Nanobody mutations against a LuxR family regulator

The nanobody covers a largely helical surface of a LuxR family transcriptional regulator from Pseudomonas endophytica, where exposed hydrophobic side chains lie among charged ones. All structures and binding effects here are computed, and none has been checked by experiment.

Target: MHQPQSVTSGQSTRRTKQIQNSEISVSAIKLTPKEKEVLAWGAMGKTSWEIALILKCTESGVNFHFGNIRHKFGVSSRASALIKATALGLVTPY

Starting binder: DVQLQASGGGSVQAGGSLRLSCVASQNLSSIDLLGWYRQVPGSQRERVALIYKDSTPYAGSVEGRFTISRDNAKNSIYLQMNNLKPEDSAVYYCRASDKRGYWGQGTQVTVSS

Structure prediction before any mutation:
């Protein structure tokens, strides 16, 4: 039942396949649970102050999470982060 | 979509009062978040006052001087601004947010010393 498979060469054909690199890149973005919550509310158009009220935390804490999100996405603005998150299927804005 | 029209801005001397009004195109009773933000040229829009469920939080700089209220029968929210200071000068924007966020076009408040 082993598949000493050149499958791995198939599996490890990895870098030669552009699709696999794209999928790895997407899966490499790791958001914390709080970052996911903050991003989802941001995609619904909430401000940091409003998100803080909803999540019962501080506005500065929300801003900190958006900072981490911007860094992880490699973007300089919240708007760009939301566009990228939508394109990656991480959020569905209303 | 909710359309918001803000009014009531103007020029006033320090220590004076103004009342801002914002009329919504749709019934406000179903909207979870209502409020006011303000913006000075060259700065980001900053918080002023919100109504969220049982809470009416204020920015610290306006607490005790500004009062937010709503009148669902008139589809309106208000901002009563007392003891105005020059640093309150800004364009004031009303805000509604349910599943989406909506902004009014703003009304200018200018406070001279």
């Amino acid at each position: 039942m082993h598949q000493p498979q050149s499958v791995t060469s198939g599996q490890s054909t990895r870098r030669t396949k552009q699709i696999q690199n794209s999928e790895i890149s997407v899966s490499a973005i790791k958001l914390t649970p709080k970052e996911k919550e903050v991003l989802a509310w941001g995609a619904m158009g909430k401000t940091s102050w409003e998100i803080a009220l909803i999540l019962k935390c501080t506005e500065s804490g929300v801003n900190f999470h958006f900072g981490n999100i911007r860094h992880k996405f490699g973007v300089s603005s919240r708007a760009s982060a939301l566009i990228k998150a939508t394109a990656l299927g991480l959020v569905t804005p209303y | 979509d909710v359309q918001l029209q803000a009014s009531g801005g103007g020029s006033v001397q320090a220590g004076g009062s103004l009342r801002l009004s914002c009329v919504a195109s749709q019934n406000l009773s179903s909207i979870d978040l209502l409020g006011w933000y303000r913006q000075v040229p060259g700065s980001q829009r900053e918080r002023v006052a919100l109504i969220y469920k049982d809470s009416t939080p204020y920015a610290g700089s306006v607490e005790g001087r500004f009062t937010i209220s709503r009148d669902n029968a008139k589809n309106s929210i208000y901002l009563q601004m007392n003891n105005l200071k020059p640093e309150d000068s800004a364009v004031y924007y009303c805000r509604a947010s349910d599943k989406r966020g909506y902004w009014g076009q703003g009304t200018q408040v200018t406070v001279s010393s």

Numbering is sequential along each chain, with no antibody scheme. At the start, binder CDR2 rests on target Trp49, Leu53 and Ile54, while CDR1 and CDR3 meet target Lys46 and Glu50. Binder framework residues Tyr37 and Arg47 also reach the target. Each trial mutates the incumbent, the best design so far.

Trial 1. Arginine in place of Pro57 in CDR2 is predicted to improve binding. Like proline, it lies against target Trp49 and Leu53, and its longer side chain adds a hydrogen bond to the backbone of target Cys57. That bond may outweigh the one lost between binder Tyr37 and target Thr47. This design becomes the incumbent.

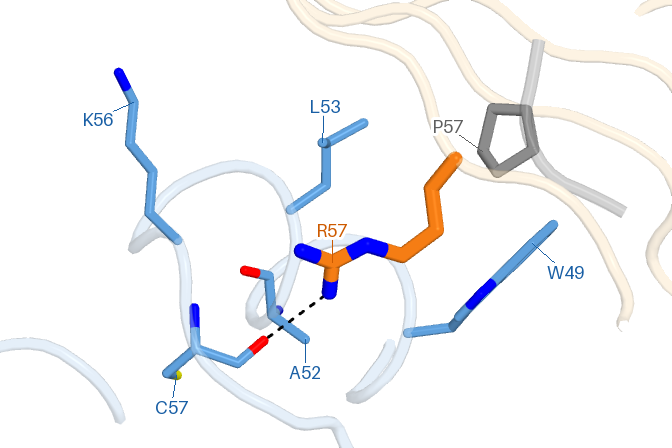
Arginine (orange) in place of Pro57 (gray), with target residues including Trp49, Leu53 and Cys57 in blue. Throughout, dashed lines are the polar contacts of just the one model drawn; the text follows the consensus of the predictions, so the two can differ.

Trial 2. Threonine in place of Leu33 in CDR1 ranks about level with the incumbent and is not kept. The smaller residue touches target Glu50 but no longer Lys46, which forms a possibly compensating salt bridge with binder Asp32. Binder Tyr37 moves its hydrogen bond from target Glu50 to Thr47.

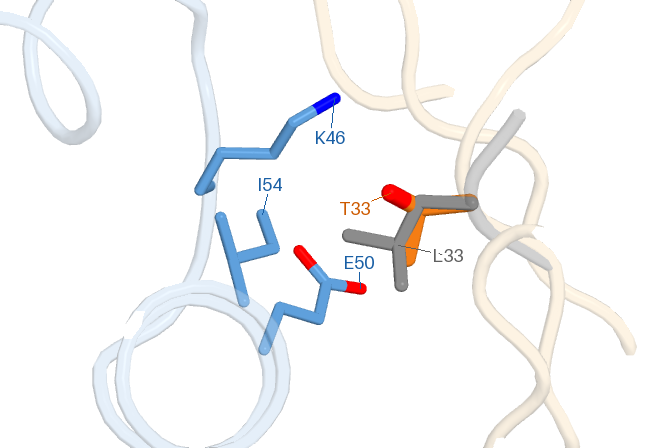
Threonine in place of Leu33 near target Lys46 and Glu50, with the old binder overlaid on the new pose.

Trial 3. Lysine in place of Ile51 in CDR2 is predicted to be tolerated, without gain. Either residue only grazes target Leu53, so the charge seems to find no partner. Binder Arg57 slips off target Trp49 at no evident cost, and the incumbent stands.

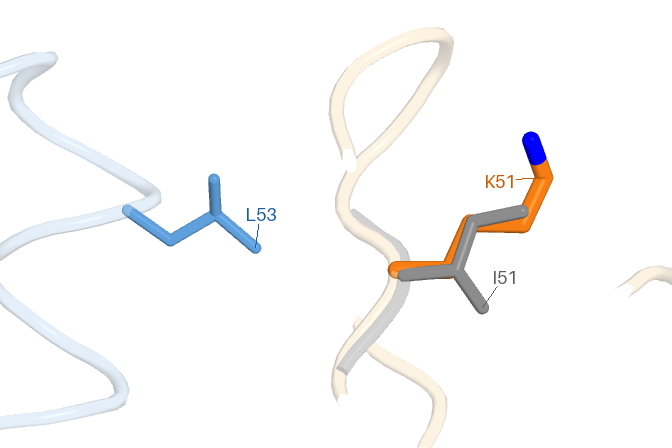
Lysine in place of Ile51, near target Leu53.

Trial 4. With lysine in place of Thr56 in CDR2, predicted affinity is essentially unchanged. Despite its length, lysine skims target Leu53 just as threonine does. Thr56 stays.

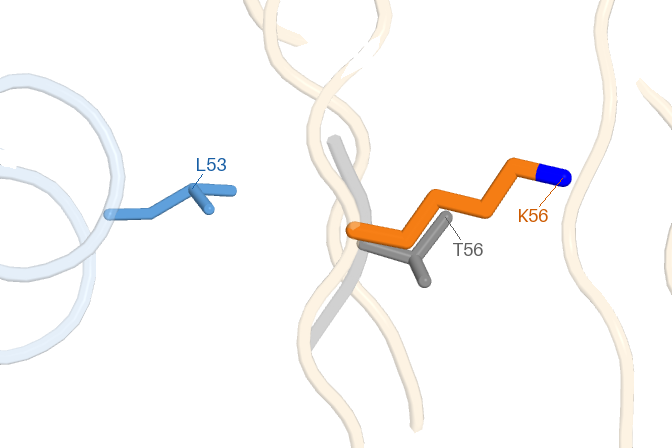
Lysine in place of Thr56, near target Leu53.

Trial 5. Asparagine in place of Ser97 in CDR3 is comparable by the score and is not adopted. In the incumbent, serine hardly reaches target Lys46, whereas the new residue hydrogen-bonds to it through the backbone and also bonds to target Glu50. Binder Asp98 loses its own backbone bond to Lys46 and binder Arg57 leaves target Trp49, so gains and losses may cancel.

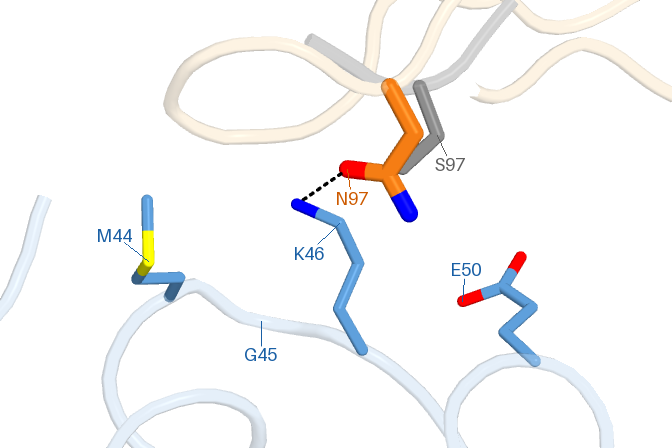
Asparagine in place of Ser97, near target Lys46 and Glu50.

Trial 6. Asparagine in place of Ser55 in CDR2 is predicted to be neutral. Both small polar residues sit at the rim, only brushing target Leu53 and Lys56. The incumbent is retained.

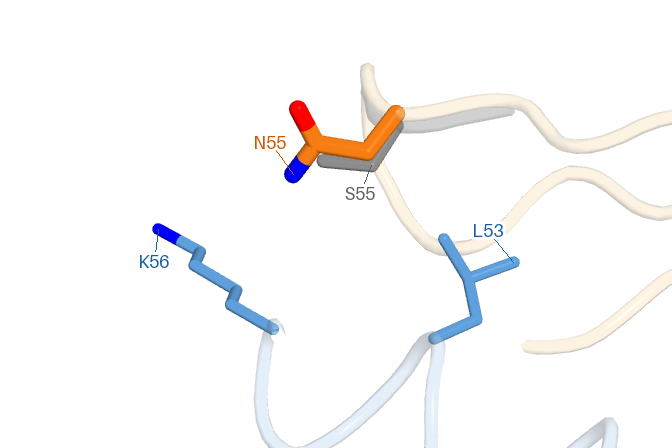
Asparagine in place of Ser55, near target Leu53 and Lys56.

Trial 7. Arginine in place of Tyr52 in CDR2 ranks lower and is dropped. Both residues lie on target Leu53 and Ile54, but an aromatic ring probably suits that hydrophobic pair better than a flexible, charged chain. Binder Leu33 also loses contact with target Lys46.

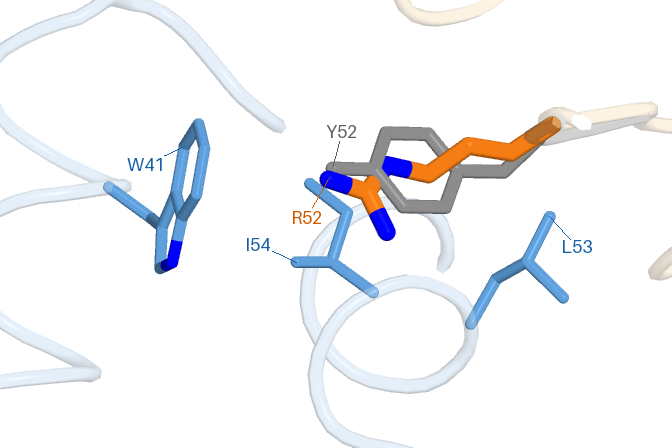
Arginine in place of Tyr52, near target Trp41, Leu53 and Ile54.

Trial 8. Methionine in place of Leu33, tryptophan in place of Leu50, asparagine in place of Ser55 and histidine in place of Tyr58 are together predicted to be severely damaging, and none is kept. The variant has no reliable pose from which to read contacts. In the incumbent, CDR2 residue Leu50 nestles against target Trp49, Glu50 and Leu53, while binder Ser55 and Tyr58 are peripheral. Crowding by tryptophan is plausible, but the trial isolates no cause.

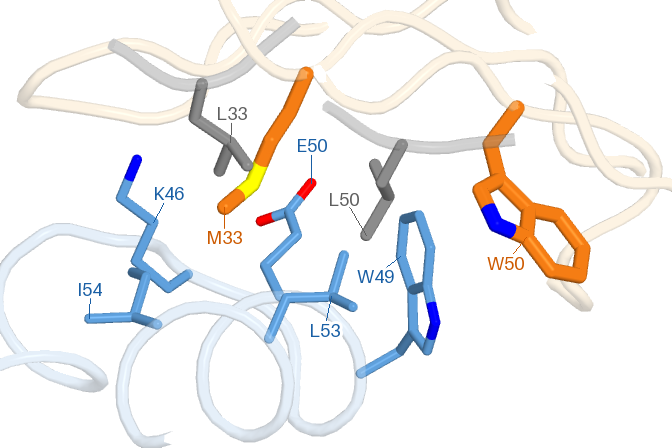
Methionine in place of Leu33 and tryptophan in place of Leu50, near target Lys46, Trp49, Glu50 and Leu53.

Trial 9. Asparagine in place of Leu33 is inferior by the score, so leucine stays. It keeps leucine's contacts, reaches target Ile54 and hydrogen-bonds to target Lys46. Binder Tyr37 trades target Glu50 for Thr47, and the backbone bond to Lys46 passes from binder Asp98 to Ser97. Partly burying an amide may be costly, though the tolerated threonine argues against polarity alone as the reason.

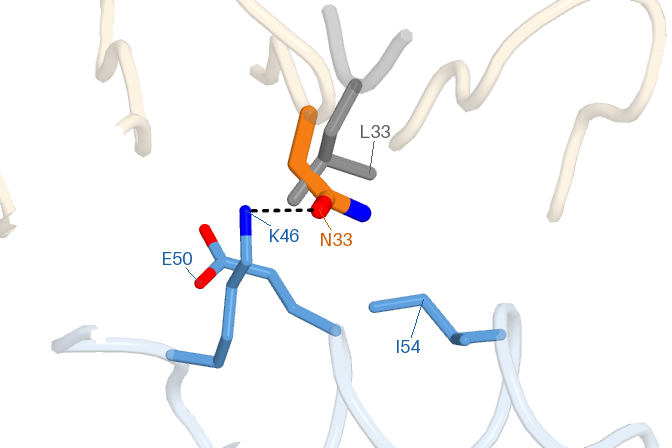
Asparagine in place of Leu33, near target Lys46, Glu50 and Ile54.

Trial 10. Glutamate in place of Ser97 is predicted to impair binding and is discarded. It turns a faint contact with target Lys46 into a salt bridge, but puts negative charge beside target Glu50. Repulsion may explain why binder Leu33 and Tyr37 lose their interactions with that glutamate. The salt bridge from binder Arg47 to target Glu59 also disappears.

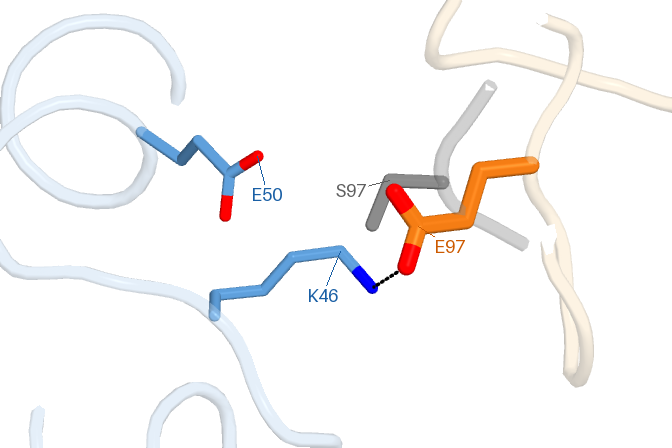
Glutamate in place of Ser97, near target Lys46 and Glu50.

Trial 11. With methionine in place of Ala59 in CDR2, predicted affinity is lower. Both residues make only glancing contact with target Trp49, so the contacts do not explain the result. Alanine remains.

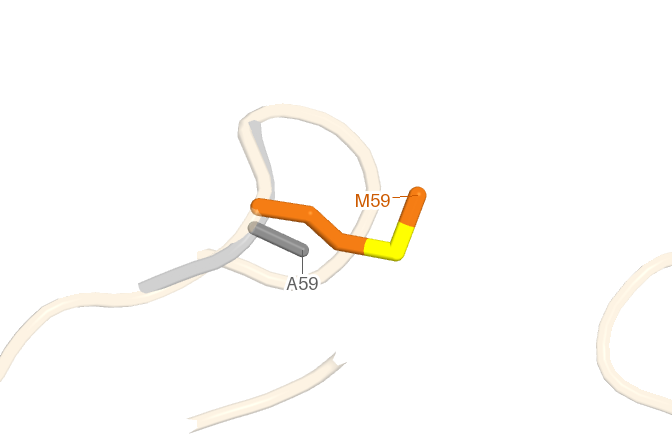
Methionine in place of Ala59, with no target residue close enough to draw.

Trial 12. Methionine in place of Tyr52 ranks lower and is set aside. It still covers target Leu53 and Ile54, and binder Tyr37 and Arg47 even gain contacts. Taken with trial 7, this suggests that the site prefers tyrosine's broad, rigid ring to a flexible chain, charged or not.

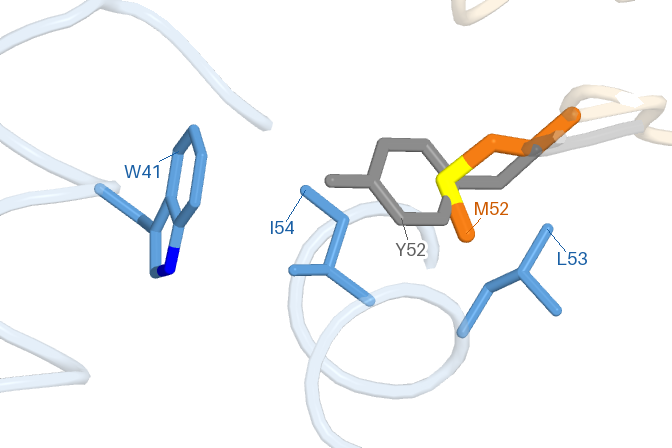
Methionine in place of Tyr52, near target Trp41, Leu53 and Ile54.

Trial 13. Leucine in place of Lys99 in CDR3 is superior by the score and joins Arg57 in the incumbent. Lysine rests on target Tyr94, whereas leucine has no consistent partner, and binder Arg57 comes away from target Trp49. These contacts leave the gain unexplained.

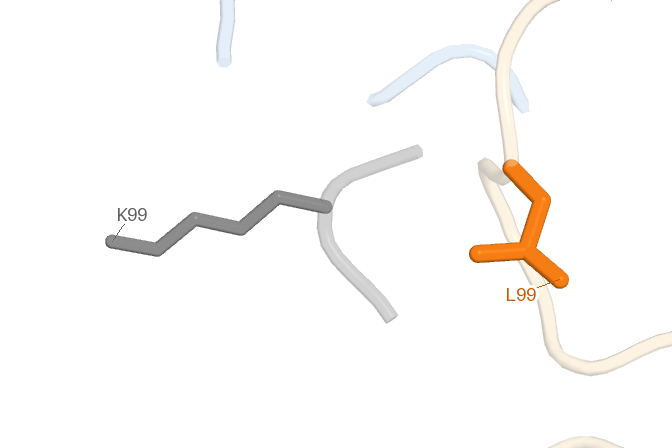
Leucine in place of Lys99, with the old binder overlaid on the new pose and no target residue close enough to draw.

Trial 14. Aspartate in place of Gly101 in CDR3 leaves predicted affinity about the same. Neither residue steadily engages the target, which fits the neutral result. The incumbent keeps glycine.

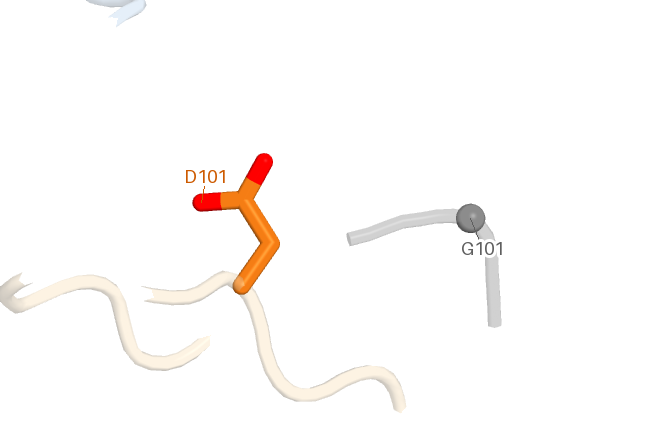
Aspartate in place of Gly101, with the old binder overlaid on the new pose and no target residue within drawing range.

Trial 15. Lysine in place of Arg57 is predicted to be damaging, and the incumbent holds. Lysine keeps the charge, stays on target Leu53 and regains target Trp49, but lacks the hydrogen bond to the backbone of target Cys57. As in trial 1, that bond appears useful.

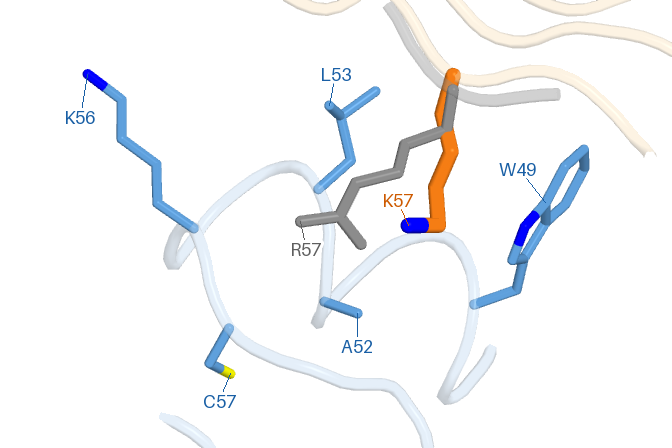
Lysine in place of Arg57, near target Trp49, Leu53 and Cys57.

Trial 16. Lysine in place of Arg57, lysine in place of Arg95, arginine in place of Leu99 and aspartate in place of Gly101 are jointly predicted to be advantageous, and all enter the incumbent. In CDR3, Arg95 pairs with target Glu50 at the start but has no stable contact by this stage; Lys95 restores the salt bridge. Unlike leucine, Arg99 lies against target Met44 and Tyr94 and hydrogen-bonds to the latter's backbone. Binder Asp101 grazes target Lys46, binder Tyr37 gains target Trp49, and Lys57 again lacks the bond to target Cys57. Since Lys57 alone ranks lower and Asp101 alone is neutral, Lys95 and Arg99 are plausible contributors, but neither is tested separately.

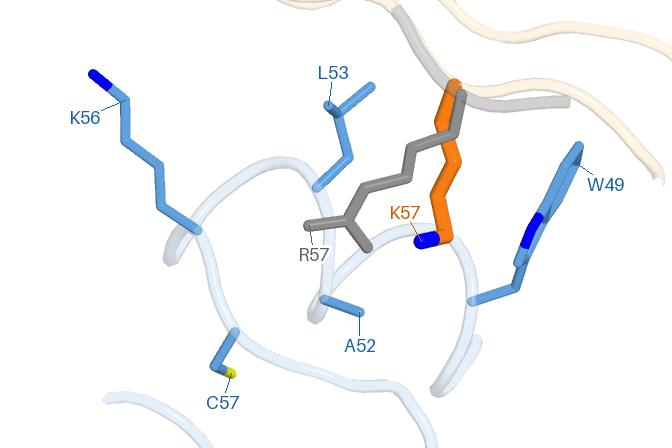
Lysine in place of Arg57 within the combined variant, near target Trp49, Leu53 and Cys57.

Trial 17. Tyrosine in place of Leu50 ranks far lower and is rejected. Leucine fits against target Trp49, Glu50 and Leu53, while the variant cannot be placed on the target with confidence. Both designs with an aromatic residue here fare this way, which suggests too little room for a ring.

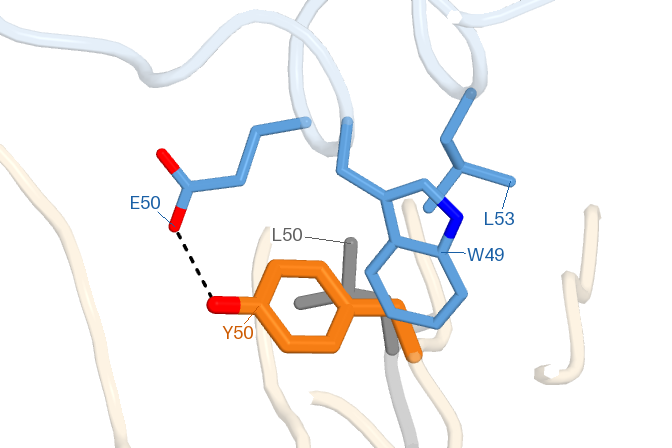
Tyrosine in place of Leu50, near target Trp49, Glu50 and Leu53.

The best design overall comes from trial 16 and differs from the start by Lys57, Lys95, Arg99 and Asp101. It ranks far higher than the starting binder, and its interface is predicted with moderate confidence.

Final binder: DVQLQASGGGSVQAGGSLRLSCVASQNLSSIDLLGWYRQVPGSQRERVALIYKDSTKYAGSVEGRFTISRDNAKNSIYLQMNNLKPEDSAVYYCKASDRRDYWGQGTQVTVSS

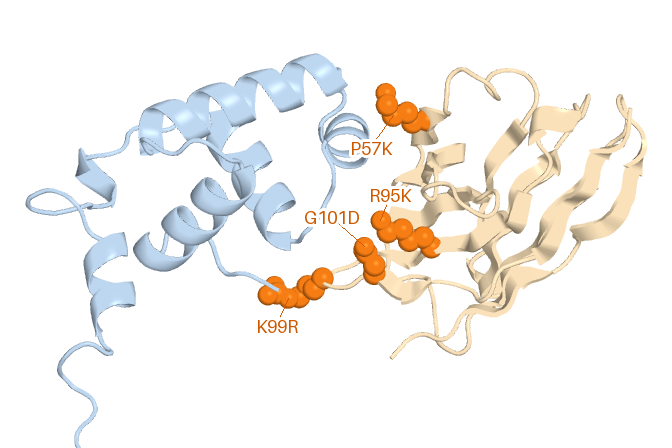
The final complex, with the target pale blue, the binder pale orange and side chains that differ from the start as orange spheres.

The predictions favor a binder that closely covers target Trp49, Leu53 and Ile54, with leucine at binder position 50 and tyrosine at 52. A long basic residue at binder position 57 extends this cover; arginine outranks lysine in the direct comparison, although the best design carries lysine.

Around that patch, the favored design pairs binder Lys95 and Tyr37 with target Glu50, and binder Arg47 with target Glu59. Binder Leu33 rests on target Lys46 and Glu50, binder Ser97 and the Asp98 backbone hydrogen-bond to that lysine, and binder Arg99 reaches target Met44 and Tyr94. Support for Lys95 and Arg99 comes only from a combined trial.

The predictions disfavor aromatic bulk at binder position 50, flexible chains at 52, asparagine at 33, methionine at 59 and an acidic residue at 97, next to target Glu50. The mutations tried at binder rim positions 51, 55 and 56 are tolerated but bring no predicted gain.